# Antibody Fv mutants against a putative ribosomally synthesized peptide with nif11-like leader from Prolixibacteraceae

Target sequence: MAINDAMKFIRESQKDYELRKQVNQCTPDDLFEKLKALGYEFDQSEFEESINMMHVKCQFEEQANQLMQTDMWFKMLLS

Starting Fv, with heavy (HC) and light (LC) chains each numbered sequentially: VH: QVQLVESGGGLIQPGGSLRLSCAASGFTLSNYLMSWVRQAPGKGLEWVSVIYSETLAKYADSVKGRFTISRDNSKNTLYLQMNSLRAEDTAVYYCARERSSFTALDYWGQGTLVTVSS VL: QSALTQPPSASGSPGQSVTISCTGTSSDDVSINFVSWYQQHPGKAPKLMIYEASKRPSGVPDRFSGSKSGNTASLTVSGLQAEDEADYYCSSVDMKKAVQVFGGGTKLTVL

Predicted starting complex, target first:
Amino acid sequence: MAINDAMKFIRESQKDYELRKQVNQCTPDDLFEKLKALGYEFDQSEFEESINMMHVKCQFEEQANQLMQTDMWFKMLLS
Amino acid sequence: QVQLVESGGGLIQPGGSLRLSCAASGFTLSNYLMSWVRQAPGKGLEWVSVIYSETLAKYADSVKGRFTISRDNSKNTLYLQMNSLRAEDTAVYYCARERSSFTALDYWGQGTLVTVSS
Amino acid sequence: QSALTQPPSASGSPGQSVTISCTGTSSDDVSINFVSWYQQHPGKAPKLMIYEASKRPSGVPDRFSGSKSGNTASLTVSGLQAEDEADYYCSSVDMKKAVQVFGGGTKLTVL
């Protein structure tokens, strides 16, 4: 659930502008509750582990860079 | 307990080759981006290379074409093959584990010294 | 050349505070929000002190703090102690190459 939900969120947020828009409206305090309401249950540690698991499977630099940008976007939401 | 231990450094002449090893324990090395960072005597830290997967790695411009990062998952060991060594490659070489998206190097080995001198 | 600039030295007396700066030299080429800081004693490996500009790993005392403003990240060491005498490096992401870069380092002396 936790890792699988984080990986699903990472993939879908890269493709879905409306999902990113909803998530961008969150405060740091309500982010994970909003994500749970959208069907994604995970914490920050599980998100970071999911980024690592996905990065080590990248075959091309563009994949890896896009994933880095997704990670940085999400980390900024918590700041 | 996460631990990284480098080995394989030594004295080599210019043009020579060395292979550095970094034995990892307390975690599965292939689940993380892993980097080599070097430090010339009396100088600062310089990032050298990172490995993502068996088919994706990046290198600093100063070592491209001469150095190859790799790993052996069955031995939980990271490698740096250094060819065509130059005097300016003289440094302590550290392996380090990347936190997600290069936001930190959270565990470092003790380093292994490579001296390139005639 | 490094995209991150640090002063070559800093000093303070025991009990005082010192701040070390880390400034991006090309405003769009590094991410100041993801600066990490490393402490290195002579002959030892670097140790992570701060990541993501202001977070402390477990085991790092809270007298080490990080902050950012504009294109500059800062490491502040308060309640200076003799063992804080070391070299300090900042690091961040080169956004063009998507790789790690280091500042030139700052030697902190405790007077």
């Amino acid at each position: 659930m936790a890792i699988n939900d984080a990986m699903k969120f990472i993939r879908e947020s890269q493709k879905d502008y409306e999902l990113r828009k909803q998530v961008n409206q969150c405060t740091p305090d309500d982010l994970f509750e909003k994500l749970k309401a959208l069907g994604y249950e995970f914490d920050q540690s599980e998100f970071e582990e999911s980024i690592n698991m996905m990065h080590v499977k990248c075959q091309f630099e563009e994949q890896a860079n896009q994933l880095m940008q997704t990670d940085m976007w999400f980390k900024m939401l918590l700041s | 307990q996460v631990q990284l231990v480098e080995s394989g450094g030594g004295l080599i002449q210019p043009g020579g080759s060395l292979r550095l090893s970094c034995a990892a324990s307390g975690f599965t090395l292939s689940n993380y981006l892993m980097s080599w960072v070097r430090q010339a005597p009396g100088k600062g830290l310089e990032w050298v290379s990172v490995i993502y997967s068996e088919t994706l790695a990046k290198y600093a411009d100063s070592v491209k074409g001469r150095f190859t990062i790799s790993r052996d998952n069955s031995k939980n060991t990271l490698y740096l093959q250094m060819n065509s060594l130059r005097a300016e490659d003289t440094a302590v070489y550290y392996c380090a584990r990347e936190r997600s998206s290069f936001t930190a190097l959270d565990y470092w080995g003790q380093g292994t010294l490579v001296t390139v001198s005639s | 050349q490094s995209a991150l600039t640090q002063p070559p030295s800093a000093s303070g007396s025991p009990g005082q505070s010192v701040t070390i700066s880390c400034t991006g030299t090309s405003s769009d080429d590094v991410s100041i929000n993801f600066v990490s800081w490393y402490q290195q004693h002579p002959g030892k490996a670097p140790k992570l002190m701060i990541y993501e500009a202001s977070k402390r790993p477990s085991g790092v005392p809270d007298r080490f703090s990080g902050s950012k403003s504009g294109n500059t990240a800062s490491l502040t060491v308060s309640g200076l102690q003799a063992e804080d005498e070391a070299d300090y490096y900042c690091s961040s992401v080169d956004m063009k190459k998507a790789v790690q870069v280091f500042g030139g380092g700052t030697k902190l002396t405790v007077l």

All structures and outcomes here are computed predictions, with no binding measurements behind them.

## HC p.Glu98Asp

Shortening this CDR-H3 side chain was predicted to be beneficial. Neither residue made steady contact with the target, but the backbone of neighboring HC Arg99 gained a hydrogen bond to target Asn52, suggesting an indirect effect on the loop. The mutant became the incumbent, the best design so far.

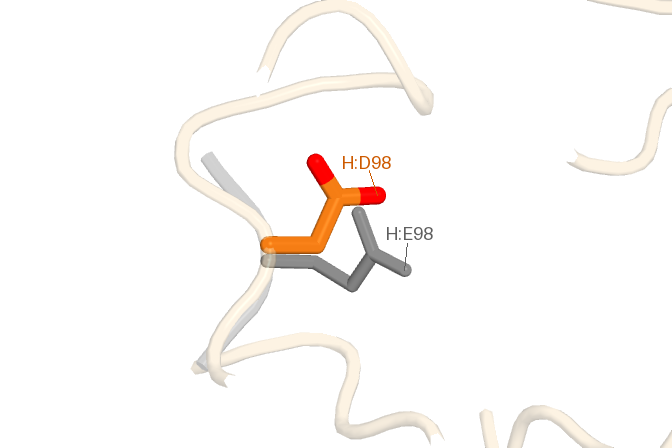
HC p.Glu98Asp, with the old side chain gray and the new one orange; target residues, blue in close-ups, are too distant to appear here. Only one of the repeated predictions is pictured each time, with dashes for its possible hydrogen bonds; the text follows the consensus of the predictions, so the two can differ.

## HC p.Ser100Tyr and LC p.Glu52Tyr

This pair ranked far lower than the incumbent. HC Ser100 in CDR-H3 had hydrogen-bonded to target Asp71 and Lys75, whereas tyrosine lay against target Glu48. In CDR-L2, LC Tyr52 offered target Lys75 a hydrogen bond in place of a salt bridge. HC Arg99 also lost its salt bridge to target Glu48. Either ring may have disrupted this polar network.

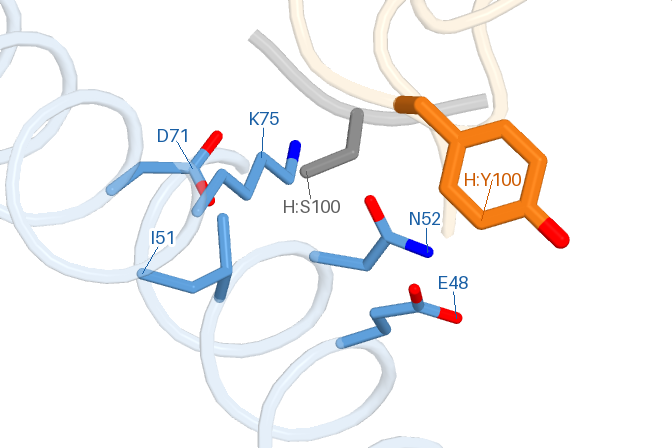
HC p.Ser100Tyr beside target Glu48, Asp71 and Lys75.

## HC p.Ser101Val and LC p.Val93Tyr

Together, these mutations were predicted to be strongly deleterious. Lacking a hydroxyl, HC Val101 in CDR-H3 gave up serine's hydrogen bond to target Asp71 and rested on target His55 and Met68. LC Tyr93 in CDR-L3 kept valine's contact with target Met68 but not with Met72. Both polar and nonpolar contacts suffered, and the blame could not be divided.

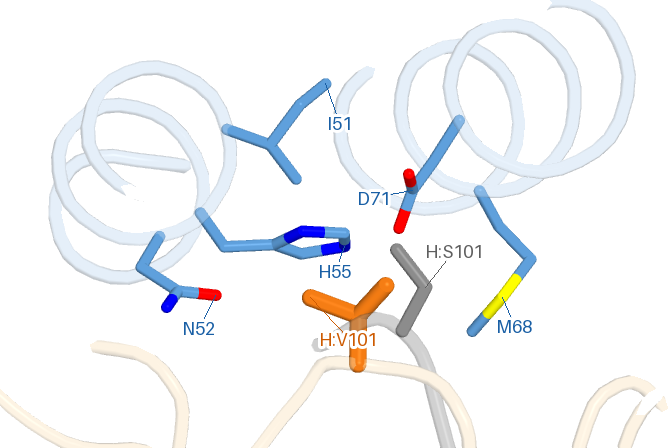
HC p.Ser101Val among target His55, Met68 and Asp71.

## HC p.Thr55Val and HC p.Phe102Leu

The double mutant came out ahead in the prediction. In CDR-H2, threonine had only grazed target Cys58 and Gln59, while the similarly shaped but nonpolar valine settled against Gln59. In CDR-H3, leucine largely relinquished phenylalanine's contact with target Met68, so the ring appeared dispensable. Neither mutation could be credited alone, and both were carried forward.

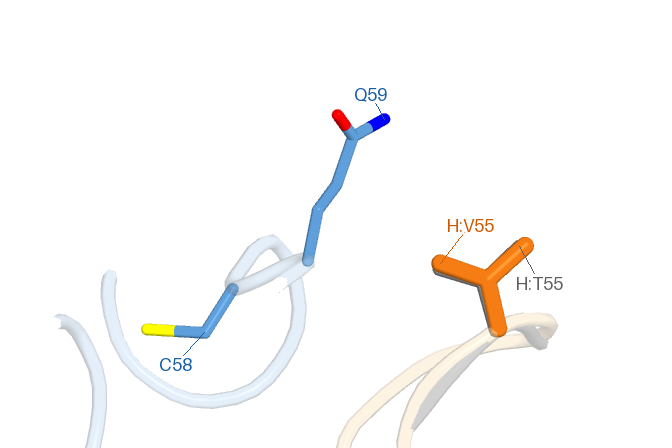
HC p.Thr55Val next to target Cys58 and Gln59.

## HC p.Ser101Thr

The added methyl group was predicted to destabilize the complex greatly. Threonine preserved serine's hydrogen bond to target Asp71 and its packing on Met68, and also reached target His55. However, HC Arg99 and Ser100 no longer packed against target Glu48. The site probably had too little room for a branched side chain, even one with a hydroxyl.

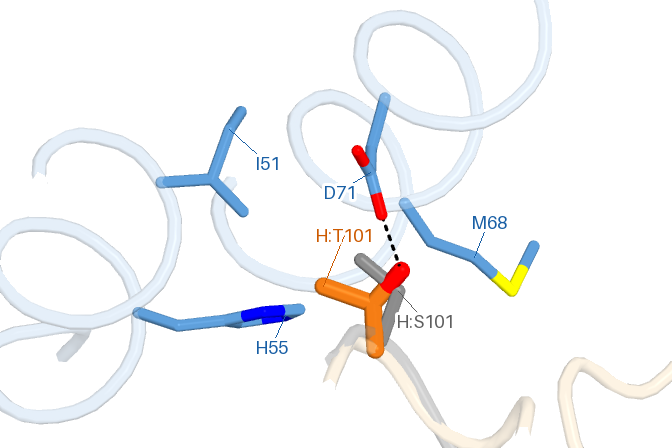
HC p.Ser101Thr with target His55, Met68 and Asp71.

## HC p.Leu56Ala

This CDR-H2 truncation ranked far worse. Leucine had nestled against the target's Cys58–Gln59–Phe60 loop and adjoining Glu61. With alanine, the complex could not be modelled reliably, suggesting that leucine's nonpolar bulk anchored the Fv.

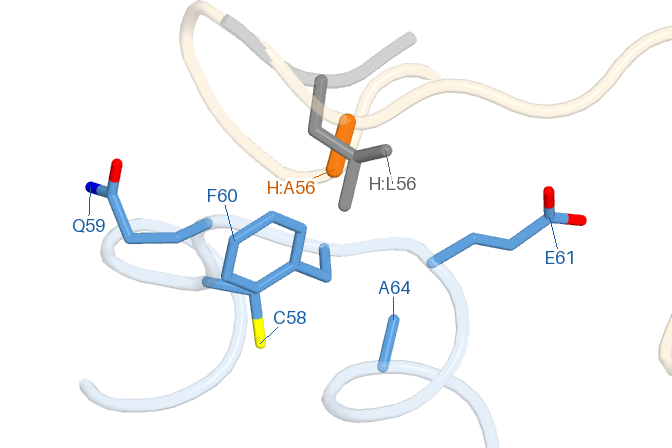
HC p.Leu56Ala near target Cys58, Gln59, Phe60 and Glu61.

## HC p.Lys58Val and HC p.Ser101Asn

The combination came out far behind in the prediction. HC Val58 in CDR-H2 still touched target Glu61 but could not reproduce lysine's hydrogen bond to target Asn65. HC Asn101 hydrogen-bonded to target Asp71 and the Met68 backbone, yet its neighbor Ser100 exchanged target Asp71 for Asn52 as a partner. Like threonine, asparagine reached target His55 while packing at Glu48 disappeared. Crowding was plausible, although the lost lysine may also have mattered.

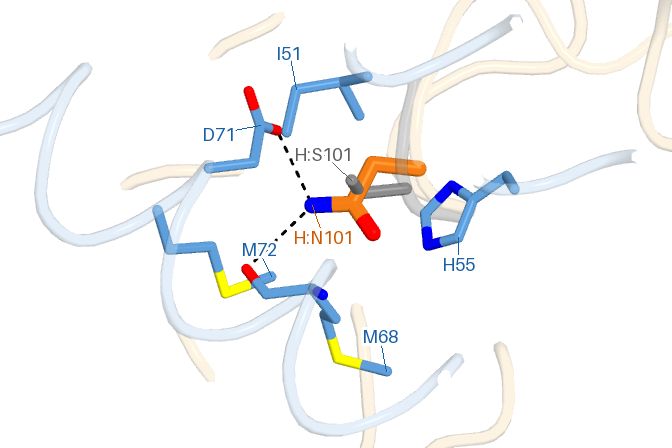
HC p.Ser101Asn among target His55, Met68 and Asp71.

## LC p.Ser54Asn

This CDR-L2 mutation was predicted to be neutral. Neither polar side chain engaged the target consistently, and the incumbent kept its serine.

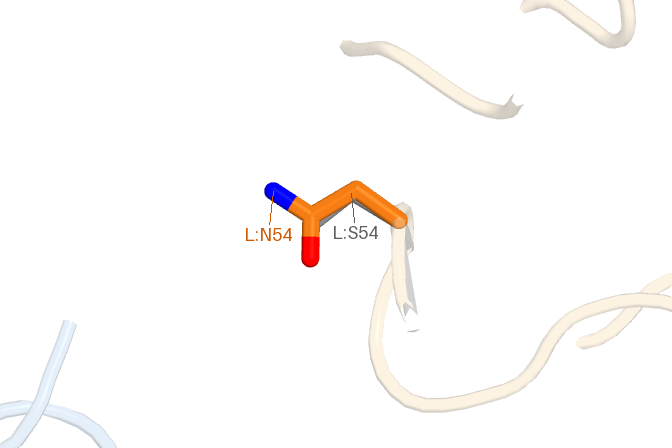
LC p.Ser54Asn, with no target residue near enough to draw.

## HC p.Ser53Arg and HC p.Val55Thr

These CDR-H2 mutations ranked much lower. HC Ser53 had hydrogen-bonded to the backbone of target Cys58. Arginine instead formed a backbone-to-backbone bond with target Val56 and brought its positive charge near target Lys57, a likely source of repulsion. Restoring HC Thr55 meanwhile gave up valine's contact with target Gln59, and HC Arg99 lost its backbone bond to target Asn52.

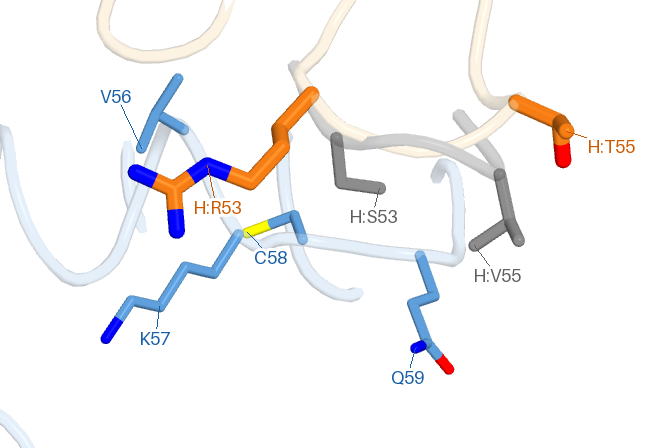
HC p.Ser53Arg and p.Val55Thr along target Val56, Lys57, Cys58 and Gln59.

## HC p.Ser101Gly

Removing the side chain was predicted to be deleterious, though less so than adding a methyl group. Glycine lost the hydrogen bond to target Asp71 and only brushed Met68. HC Leu102 picked up contacts with target Asp71 and Met72, but HC Arg99 lost its salt bridge to target Glu48 and approached the like-charged Lys75. Smallness alone seemed insufficient: serine probably also held the loop in place.

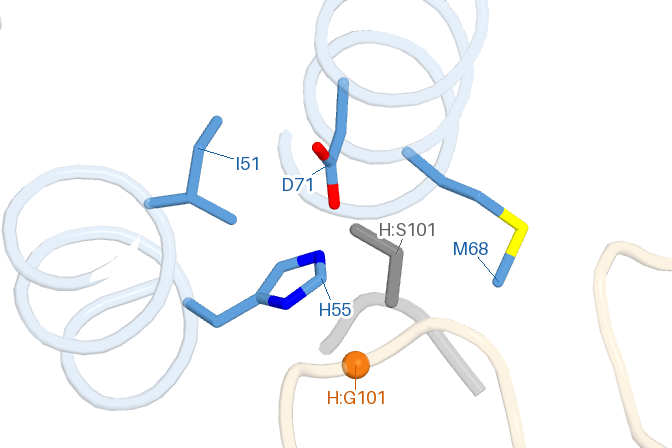
HC p.Ser101Gly near target His55, Met68 and Asp71.

## HC p.Leu56Asn

With asparagine here, the design ranked far worse. As with alanine, no dependable binding arrangement emerged to replace leucine's fit against target Cys58 through Glu61. Asparagine is close to leucine in size but polar, so the site appeared to need hydrophobicity as well as volume.

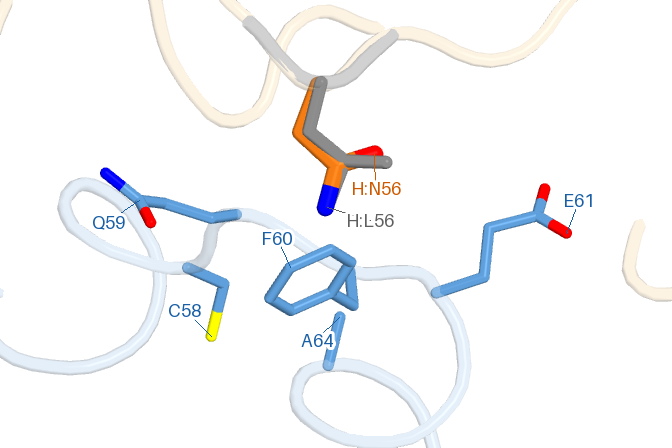
HC p.Leu56Asn overlaid on the incumbent's pose, with target Cys58, Gln59, Phe60 and Glu61.

## HC p.Leu33Tyr

This CDR-H1 mutation was predicted to be highly destabilizing to the complex. Leucine had rested on target His55; tyrosine added a hydrogen bond to it and touched target Asn52. But the Fv shifted, and both HC Ser53 and Leu56 lost their hold on target Cys58. The ring seemed to win local contacts by displacing CDR-H2.

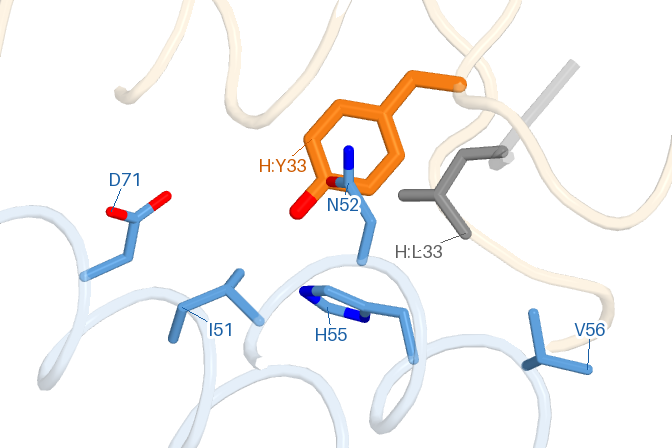
HC p.Leu33Tyr beside target Asn52, His55 and Val56.

## HC p.Ser53Ala and HC p.Leu102Ile

The prediction placed this mutant far behind. HC Ala53 had no hydroxyl for the backbone of target Cys58, and HC Leu56 slipped off target Gln59. HC Ile102 packed more fully on target Met68 than leucine had. The missing hydrogen bond was a plausible cause, as it was also absent with HC Arg53, but neither replacement was tested alone.

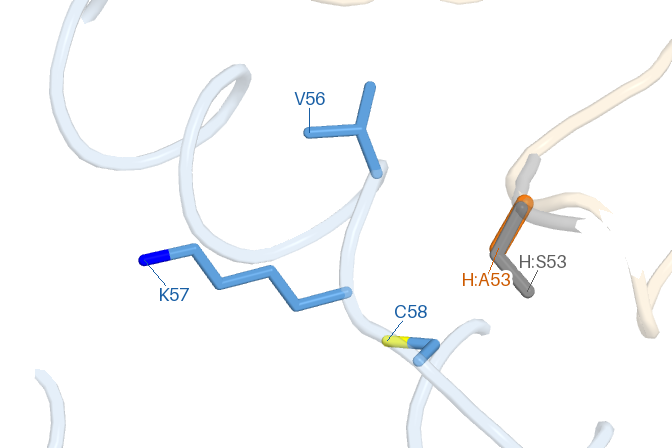
HC p.Ser53Ala near target Val56, Lys57 and Cys58.

## HC p.Asn31Asp and LC p.Met95Phe

A large deleterious effect was predicted for this pair. HC Asp31 in CDR-H1, like asparagine, only skimmed target Asn52 and Val56. In CDR-L3, LC Met95 had spanned target Met68 and Met72, whereas phenylalanine retained only Met72. A rigid ring may have suited that surface less than flexible methionine, though the new HC charge could also have contributed.

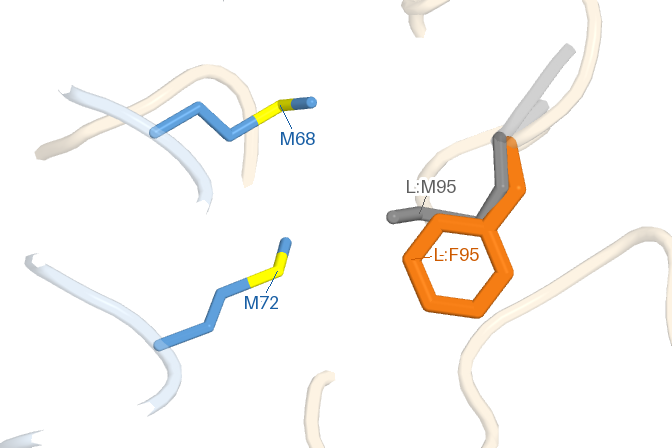
LC p.Met95Phe with target Met68 and Met72.

## HC p.Leu29Phe and LC p.Ser31Ala

These mutations ranked higher and entered the incumbent. HC residue 29 in CDR-H1 had no stable target contact before or after, and LC residue 31 in CDR-L1 remained at the fringe of target Met72. HC Leu33 did gain contact with target Val56, perhaps through a resettling of CDR-H1, but direct contacts did not explain the gain.

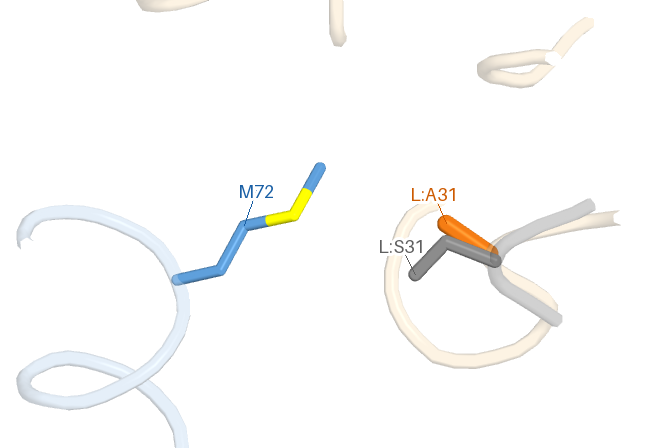
LC p.Ser31Ala near target Met72.

## HC p.Leu33Phe

Phenylalanine at this position came out far behind in the prediction. Leucine had fitted against target His55 and Val56, whereas the mutant could not be placed on the target with confidence. Taken with tyrosine, this suggested that an aromatic ring was too bulky here, with or without a hydroxyl.

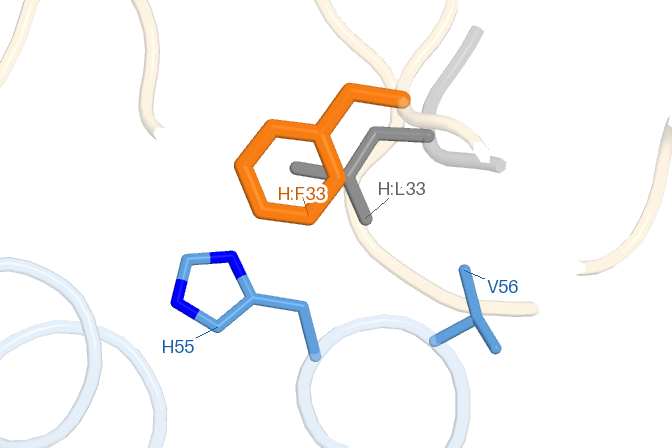
HC p.Leu33Phe beside target His55 and Val56.

## HC p.Ser101Thr and LC p.Ala98Ile

This mutant ranked lower. HC Thr101 again kept the bond to target Asp71 and reached His55, while HC Arg99 and Ser100 lost their packing on target Glu48. LC Ile98 in CDR-L3 packed against target Asn65 and Met68, which alanine had hardly reached. The setback was smaller than for threonine alone, but the incumbent had also changed, so isoleucine could not be credited with certainty.

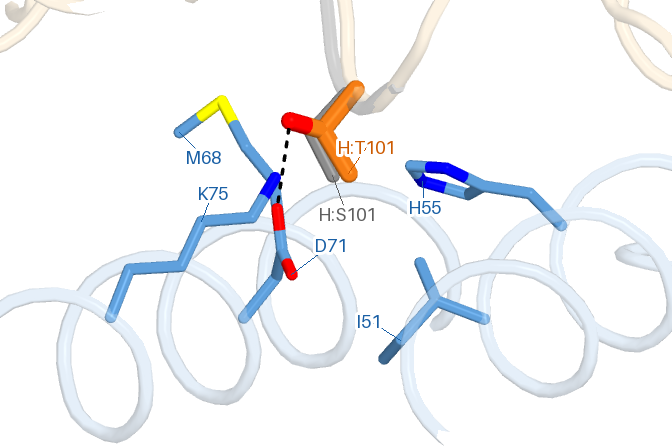
HC p.Ser101Thr with target His55, Met68, Asp71 and Lys75.

## The resulting design

The best design carried HC p.Leu29Phe, p.Thr55Val, p.Glu98Asp and p.Phe102Leu, together with LC p.Ser31Ala. It ranked far better than the starting Fv, and its interface was predicted with confidence.

Final sequence: VH: QVQLVESGGGLIQPGGSLRLSCAASGFTFSNYLMSWVRQAPGKGLEWVSVIYSEVLAKYADSVKGRFTISRDNSKNTLYLQMNSLRAEDTAVYYCARDRSSLTALDYWGQGTLVTVSS VL: QSALTQPPSASGSPGQSVTISCTGTSSDDVAINFVSWYQQHPGKAPKLMIYEASKRPSGVPDRFSGSKSGNTASLTVSGLQAEDEADYYCSSVDMKKAVQVFGGGTKLTVL

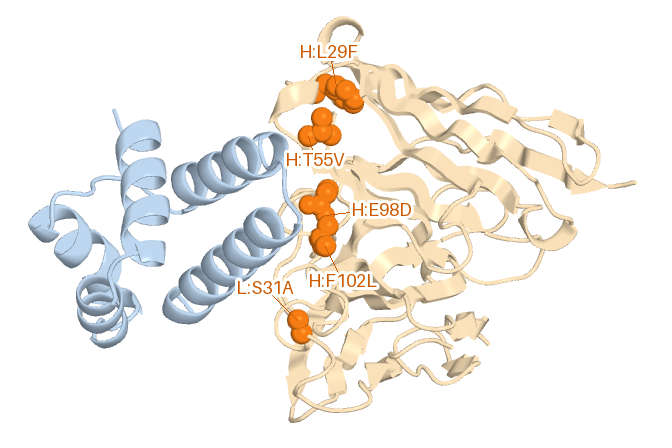
The whole final complex, with the target pale blue, the Fv pale orange and side chains that differ from the start as orange spheres.

## What the predictions favored

At the target's Cys58–Phe60 loop, the predictions favored hydrophobic leucine at HC 56, flanked by HC Val55 against Gln59 and the HC Ser53 hydroxyl bonded to the Cys58 backbone. Nearby, target His55 and Val56 suited the aliphatic HC Leu33, while HC Tyr52 covered target His55 and Ala64, and HC Lys58 reached target Glu61 and Asn65.

The target's charged helical surface favored small hydroxyl side chains at HC 100 and 101, both bonded to Asp71, alongside salt bridges from HC Arg99 to target Glu48 and LC Glu52 to target Lys75. Contact with Glu48 weakened in many lower-ranking mutants. Target Met68, Met72 and Met76 were met chiefly by the nonpolar LC Phe34, Val93 and Met95.

The clearest changes to avoid were aromatic rings at HC 33, a small or polar residue at HC 56, and departures from serine at HC 101. Arginine or alanine at HC 53 and new rings at HC 100 or LC 52, 93 and 95 were also disfavored, though only tested in pairs. The predicted gains came from modest substitutions at or behind the edge of the interface that left its central residues intact.